A phenylalanine surrounded by helical alanines marks this site on the phenazine biosynthesis protein from Stackebrandtia. Our binder is a nanobody. Every structure and binding effect here is computed, and none has been tested experimentally.

The target: MTHPSPRQVWEACVNAAITGDIAAQTAFYAEDAVLEFPFLFADGLPNRFEGRAAIGEFFAAMQSGVGATGVRVDRENSTLTLHDTTDPEVLIAEIELAVEPAGTSRYVQVVRVRDGQIVSMRDYFAGAVTGIVTGILREAR

The starting nanobody: EVQLVESGGGLVQAGGSLRLSCVASGITISKRLLAWYRQPPGNERDWVATIVRPFELYADSVKGRFTVSRDNAKNTLYLQMNSLEPEDTATYYCWDKADDIWGQGTLVTVSS

Predicted starting complex, target first:
Amino acid sequence: MTHPSPRQVWEACVNAAITGDIAAQTAFYAEDAVLEFPFLFADGLPNRFEGRAAIGEFFAAMQSGVGATGVRVDRENSTLTLHDTTDPEVLIAEIELAVEPAGTSRYVQVVRVRDGQIVSMRDYFAGAVTGIVTGILREAR
Amino acid sequence: EVQLVESGGGLVQAGGSLRLSCVASGITISKRLLAWYRQPPGNERDWVATIVRPFELYADSVKGRFTVSRDNAKNTLYLQMNSLEPEDTATYYCWDKADDIWGQGTLVTVSS
Repeated sequence: MTHPSPRQVWEACVNAAITGDIAAQTAFYAEDAVLEFPFLFADGLPNRFEGRAAIGEFFAAMQSGVGATGVRVDRENSTLTLHDTTDPEVLIAEIELAVEPAGTSRYVQVVRVRDGQIVSMRDYFAGAVTGIVTGILREAR
Repeated sequence: EVQLVESGGGLVQAGGSLRLSCVASGITISKRLLAWYRQPPGNERDWVATIVRPFELYADSVKGRFTVSRDNAKNTLYLQMNSLEPEDTATYYCWDKADDIWGQGTLVTVSS
């Protein structure tokens, strides 16, 4: 049985995220997928979300929080570079976001796509992105 | 109860066109990831196209010839198939990812 490629899945998911389409973004995840933030070390905040339902709630909180802060992505000055690996299920994405007013942020995603679905998303963000995410999570509490 | 019912299959000459329909009940399709798959005779199911608003994904073999779409008012998924080739002969299925539900399929036969 064939499926959408990992690149097609990742690109569509990232584009859904950038446009704030939570339903589309969430739909690419497997029911039992895991979302992790390996560099998120903030007291009282989770850095691991298990299952599509929890992941969707997290995405909804991020979209709502970003909308409320006025922070926005400058797509023309942002780059997304996707690398294949020797494991056909695994991709590595290098992401450089131009974000106003926070400036440019760089981070890495390690993504496993199986049967046309994201089963594991490890989002290695730090710096300014950590401040944005933790601020939103604390506000949503 | 979620149900998906495909229709619109049939016999068509190579180079022709056909539109398949998949009517959903028990769910509202507007925000769901829905897909078309096809099973050629004696083979496994192959992915054809995926739609999740507003994103459309296509297998390389059908890109530029097939278009997936939906009518939210009719709760219906479509597959417009143009420039059909004998290799497109298969039973076509629609799929709802969220509930992992398949339709019963509709047969498309493309004659040379």

Numbering runs sequentially along each chain, with no antibody scheme. The binder's CDR1 and CDR2 gather around that phenylalanine, target F28, while CDR3 reaches toward target Q117 and the framework lies along the target's N-terminal tail. Each round mutates the incumbent, the best design so far.

## Round 1

Binder L57, in CDR2, touches target A12 and F28. In CDR3, K97 hydrogen-bonds to target Q117 and the A27 and Y29 backbones, close to target R52. Suppose we make L57->I/K97->L. Is this a poorer binder?

Yes, it is predicted to be poorer, and the starting design stays. No reliable pose emerges. Leucine cannot make lysine's side-chain hydrogen bonds, but either mutation could be responsible.

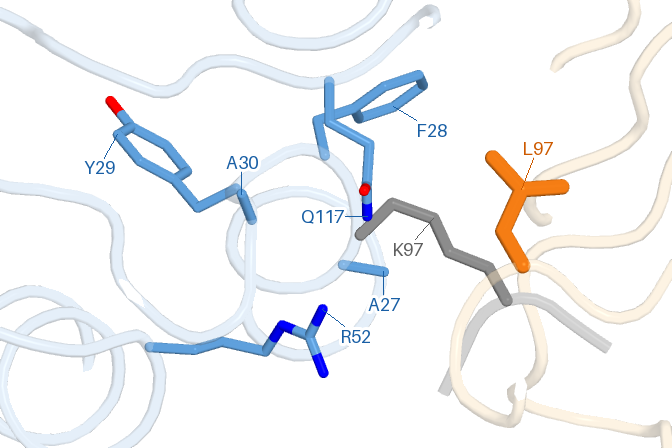
K97->L, with the old side chain gray, the new one orange, and target residues including A27, Y29, R52 and Q117 blue. Each close-up shows one of several predicted models, with close polar atoms joined by dashes; the discussion ignores those that don't recur across predictions.

## Round 2

In CDR1, K31 rests against target A23. Does K31->N give the target a stronger partner?

Yes, a far stronger one by prediction, and it becomes the incumbent. N31 still touches A23, while binder F55 gains contact with target D21, and binder L57 with target Q8. Shedding a long, positive side chain may let the loops settle better, though the local contact does not explain the gain.

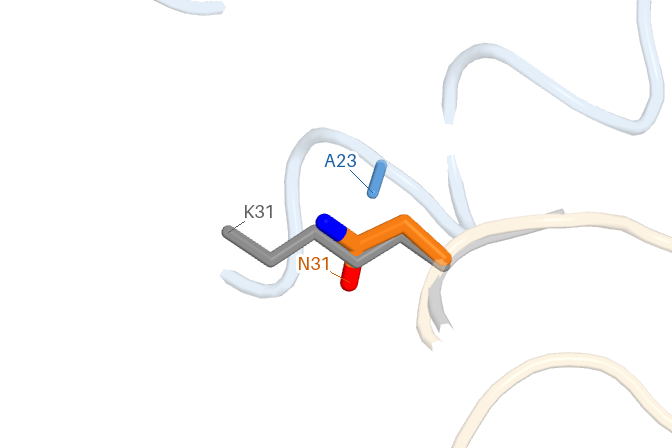
K31->N beside target A23.

## Round 3

L33, in CDR1, lies against target A27 and F28, and binder L57 now touches target Q8, A12 and F28. How does L33->E/L57->I affect the favorability of binding?

Computed favorability drops sharply, and the incumbent stays. The complex cannot be placed with confidence. A carboxylate would probably be costly on this nonpolar patch, although the isoleucine may contribute.

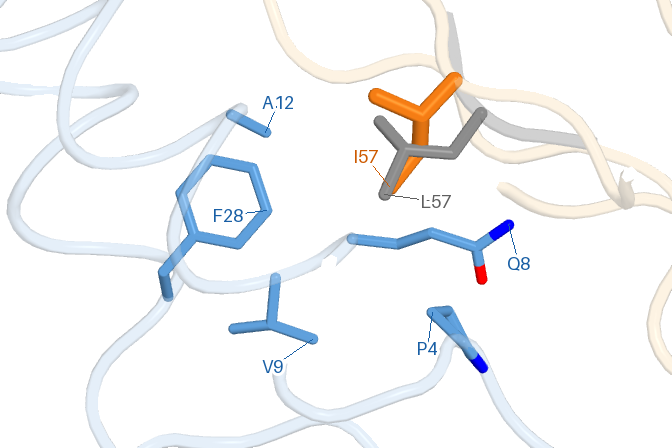
L57->I among target P4, Q8, V9, A12 and F28.

## Round 4

The backbone of Y58, in CDR2, hydrogen-bonds to target Q8, while A98 in CDR3 grazes target R52. The Y58->Q/A98->D variant binds about as well as the incumbent: true or false?

False; it is predicted to bind worse and is dropped. The backbone bond survives, D98 forms a salt bridge with R52, and binder R45 gains contact with target M1. These contacts leave the loss unexplained, but notice that a new salt bridge guarantees nothing.

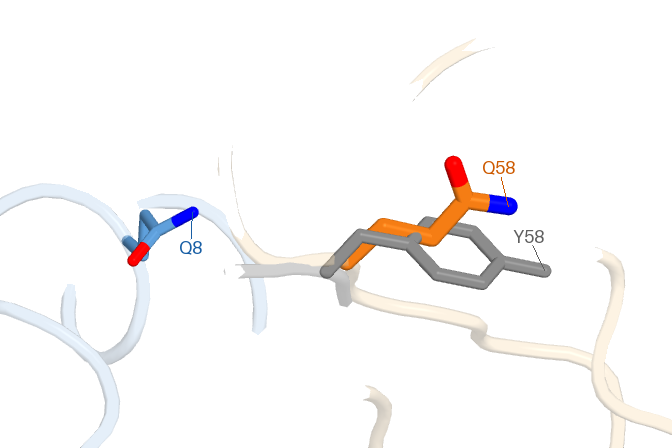
Y58->Q beside target Q8.

## Round 5

Binder L33 covers target A27 and F28, and binder Y58 holds target Q8 through its backbone. Suppose L33->P/Y58->Q is present. Does binding suffer?

Yes, predicted binding is far poorer, and neither mutation is kept. There is no dependable pose to inspect. Proline may distort CDR1 and cover less of the patch, but its effect is not isolated.

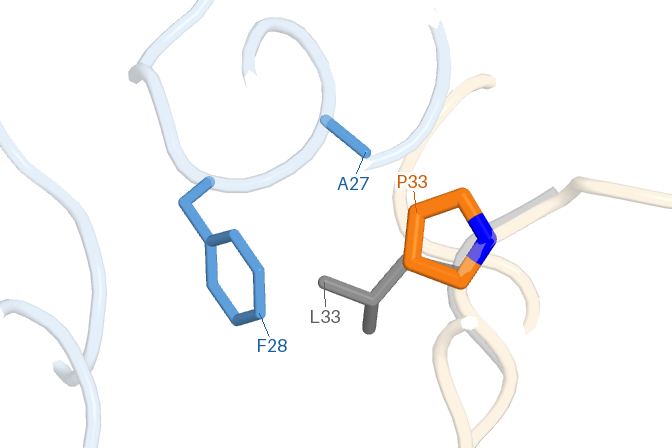
L33->P near target A27 and F28, with the variant laid onto the earlier design's pose.

## Round 6

F55, in CDR2, touches target N15, A16, D21 and A24. Binder K97 still bonds to target A27, Y29 and Q117, near the positive R52. Does F55->I/K97->Q make a stronger partner?

Yes, the prediction is stronger, and both mutations carry forward. I55 shifts onto target A12, A16 and F28. Q97 keeps the A27 and Q117 bonds but not the Y29 bond, and the framework gains contacts with the target's tail. Better nonpolar packing and relief of charge repulsion are both plausible causes.

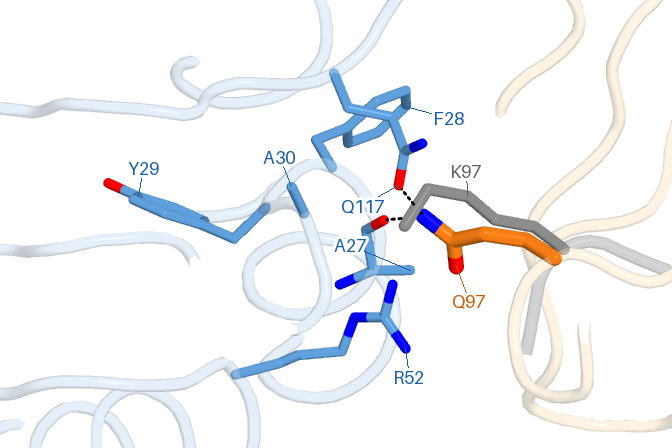
K97->Q with target residues including A27, Y29, R52 and Q117.

## Round 7

Binder L57 touches target A12 and F28, and binder Q97 bonds to target A27 and Q117. What does L57->Y/Q97->N do to the favorability of binding?

It falls steeply in the model, so the incumbent holds. Y57 adds target P4 and Q8, but N97 loses its hydrogen bonds. Binder N31 leaves target A23, and binder I55 leaves target F28. Asparagine is probably too short, and tyrosine may displace its neighbors.

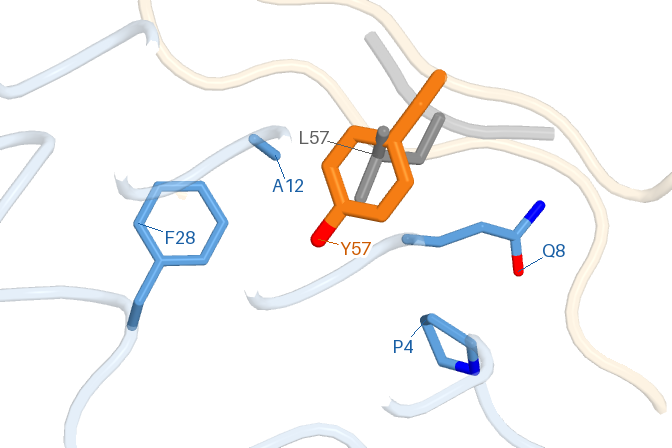
L57->Y among target P4, Q8, A12 and F28.

## Round 8

Binder L33 sits on target A27 and F28, while T50 in CDR2 only brushes target P4. Is it true that L33->I/T50->I leaves binding about equal?

No; expected binding is far worse, and the pair is discarded. No trustworthy pose results. Isoleucine branches nearer the backbone than leucine and is bulkier than threonine, so either position might fit badly.

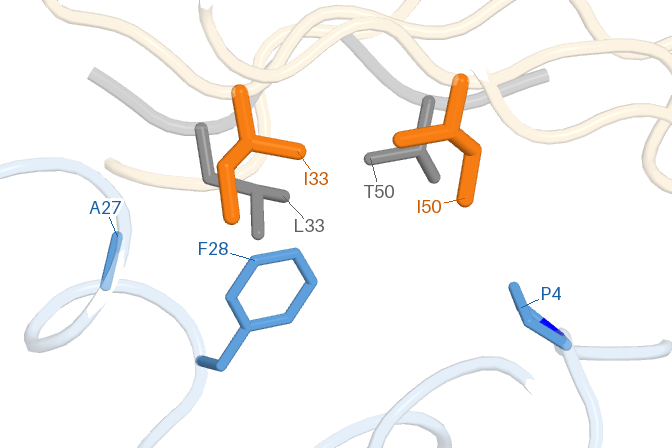
L33->I/T50->I near target P4, A27 and F28.

## Round 9

Binder N31 touches target A23. In CDR2, R53 lies against target D21 and A24, forming a salt bridge with the aspartate. If we introduce N31->D/R53->G, is the binder poorer?

No, it is predicted to be about as good, and the incumbent remains. D31 keeps the A23 contact, while G53 scarcely reaches D21. The salt bridge seems dispensable, unless D31 compensates for its loss.

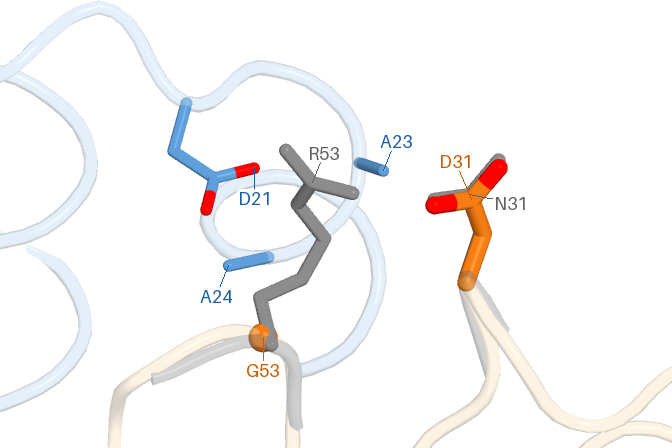
N31->D/R53->G near target D21, A23 and A24.

## Round 10

Binder R53 therefore still pairs with target D21, which its neighbor P54 just skims. Does R53->N/P54->D offer the target a stronger partner?

Yes, modeled binding is stronger, and this becomes the incumbent. N53 touches and hydrogen-bonds to D21, D54 has no lasting target contact, and binder Q97 loses its packing against target Q117. A compact polar group may suit D21 better than flexible arginine, or D54 may help through loop shape or charge.

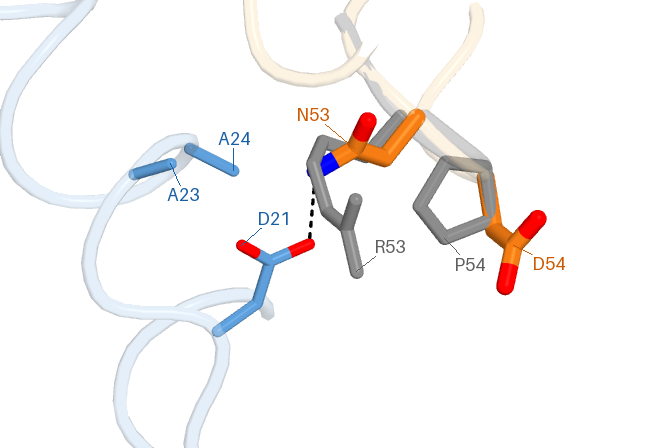
R53->N/P54->D near target D21, A23 and A24.

## Round 11

In this incumbent, L57 touches target Q8, A12 and F28. How does the favorability of binding respond to L57->V?

It is essentially unaffected in the prediction, and leucine stays. The shorter valine retains only Q8, while binder I55 picks up target N15. Apparently position 57 need not reach F28 itself.

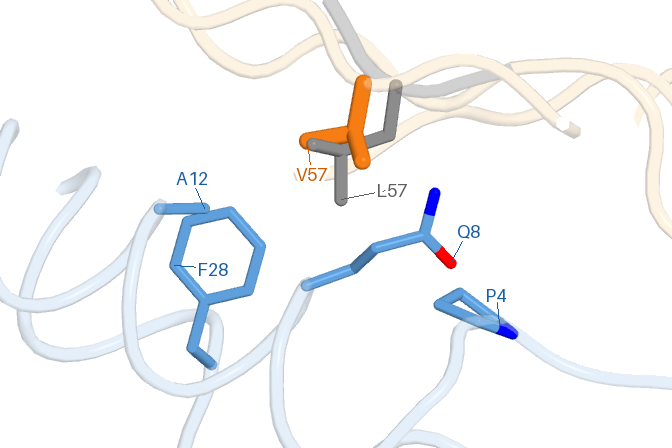
L57->V among target P4, Q8, A12 and F28.

## Round 12

Take the same leucine, against target Q8, A12 and F28. The L57->M variant and the incumbent bind about equally: true or false?

True, as computed, so the incumbent is unchanged. Methionine keeps those contacts and adds target P4. Its flexible chain seems to fit, but the extra reach brings no evident benefit.

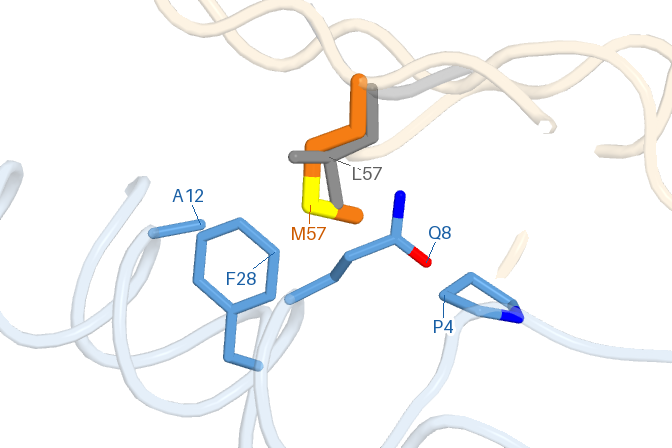
L57->M among target P4, Q8, A12 and F28.

## Round 13

Binder Y58 bonds through its backbone to target Q8, and binder A98 hardly meets target R52. Suppose we make Y58->W/A98->V. Is the binder poorer?

Yes, it is predicted to be poorer, and we keep the incumbent. Both positions contact the target much as before. Despite new contacts along the target's tail, binder Q97 loses its bonds to target A27 and Q117, which may account for the decline.

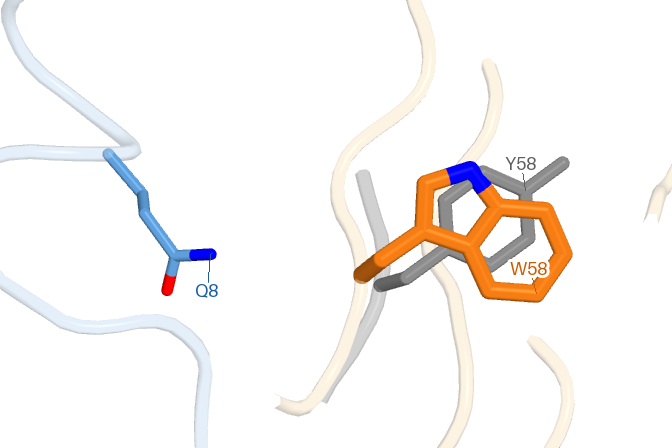
Y58->W beside target Q8.

## Round 14

Binder N53 hydrogen-bonds to target D21, and binder I55 nestles against target A12, A16 and F28. Does N53->I/I55->S yield a stronger partner?

No, a far weaker one by prediction, and it is set aside. I53 touches target D21 and A23 without a hydrogen bond, S55 makes no stable contact, and binder N31 leaves A23. The likely costs are an uncovered nonpolar patch and a greasy group beside a charge.

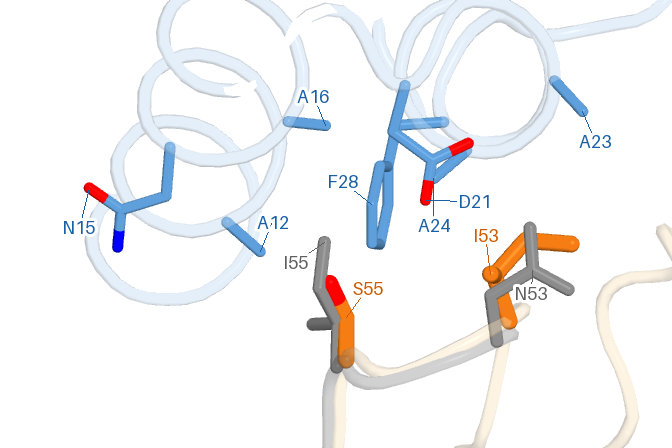
N53->I/I55->S with target residues including A12, A16, D21, A23 and F28.

## Round 15

Binder N53 bonds to target D21, and binder Q97 to target A27 and Q117. Which way does N53->R/Q97->H move the favorability of binding?

The computed favorability goes far down, and the incumbent stands. Yet R53 restores the D21 salt bridge, and H97 keeps glutamine's hydrogen bonds. The contacts do not explain this loss or tell us which mutation causes it.

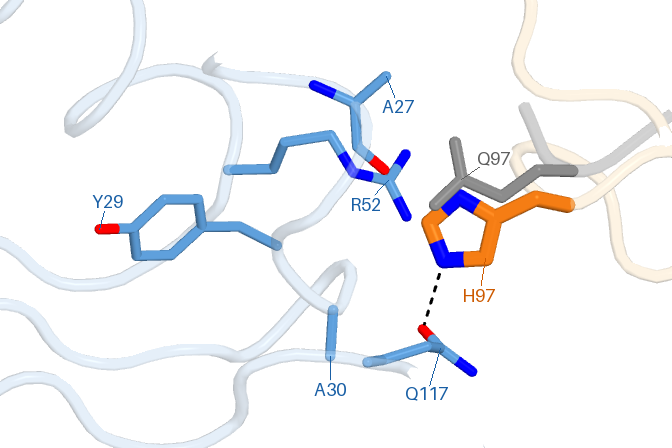
Q97->H with target residues including A27, R52 and Q117.

## Round 16

Binder N31 rests on target A23, while binder Q97 links target A27 and Q117. Can we claim that N31->K/Q97->T binds about as well as the incumbent?

We cannot; it is modeled as far worse and is rejected. K31 still touches A23, but T97 has no persistent contact. Threonine probably lacks the reach, and lysine reverses the favorable mutation of round 2.

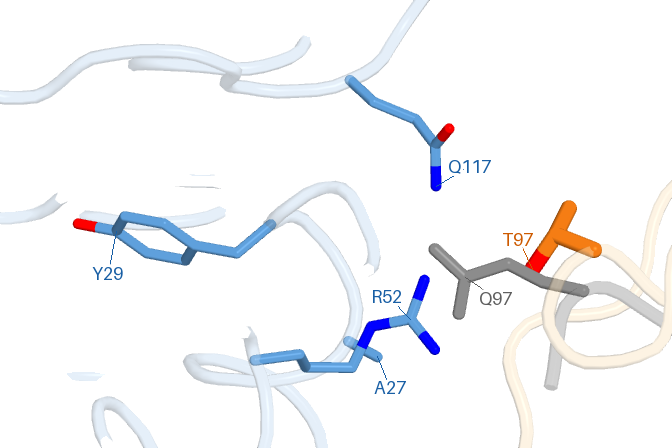
Q97->T near target A27, Y29, R52 and Q117.

## Round 17

Binder L33 covers target A27 and F28, whereas W95 in CDR3 has no regular target contact. With L33->E/W95->D, do we get a poorer binder?

Yes, a far poorer one in the prediction, and neither mutation is kept. E33 trades its nonpolar contacts for a hydrogen bond to target Q117. Binder L57 loses F28, and binder Q97 loses its A27 bond. Lost packing is a likely cause, though removing tryptophan could also unsettle the nanobody itself.

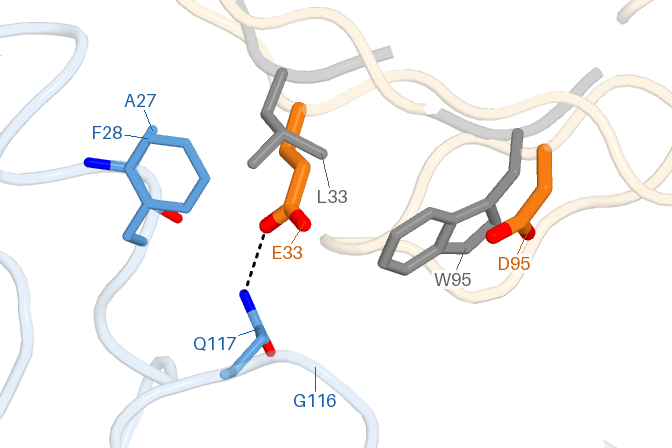
L33->E/W95->D near target A27, F28, G116 and Q117.

## What does this target want?

The best design is the incumbent from round 10, carrying K31->N/R53->N/P54->D/F55->I/K97->Q. It is predicted to bind far better than the start, with a confidently modeled interface.

Its sequence: EVQLVESGGGLVQAGGSLRLSCVASGITISNRLLAWYRQPPGNERDWVATIVNDIELYADSVKGRFTVSRDNAKNTLYLQMNSLEPEDTATYYCWDQADDIWGQGTLVTVSS

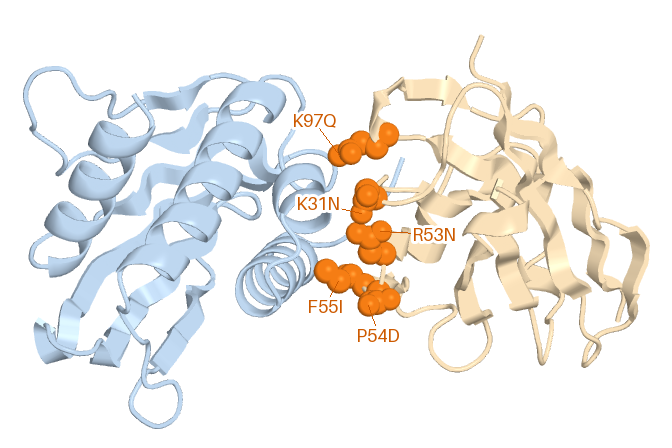
The final complex, with the target pale blue, the binder pale orange and the side chains that differ from the start as orange spheres.

The predictions favor a nonpolar cluster around target F28, formed by binder L33, V52, I55 and L57. Every variant replacing L33 fares far worse, though each carries another mutation. Position 57 accepts valine or methionine, while isoleucine and tyrosine there appear only in losing pairs.

Around that cluster, they favor neutral amides on the binder: N31 beside target A23, N53 bonding to target D21, and Q97 reaching target Q117 and the A27 backbone. Only the gain from N31 is isolated by a single mutation. Binder Y37, E44, R45, D46, W47 and W102 hold the target's tail, although no round varies them, and the binder's Y58 backbone bonds to target Q8.

And what should we avoid? The predictions argue against lysine at binder position 31 and, on the evidence of paired mutations, against charge or proline at 33, serine at 55, shorter side chains, leucine or histidine at 97, and replacing Y58 and A98 together. They favor well-fitted packing and hydrogen bonds within easy reach, and no variant that adds a salt bridge improves predicted binding.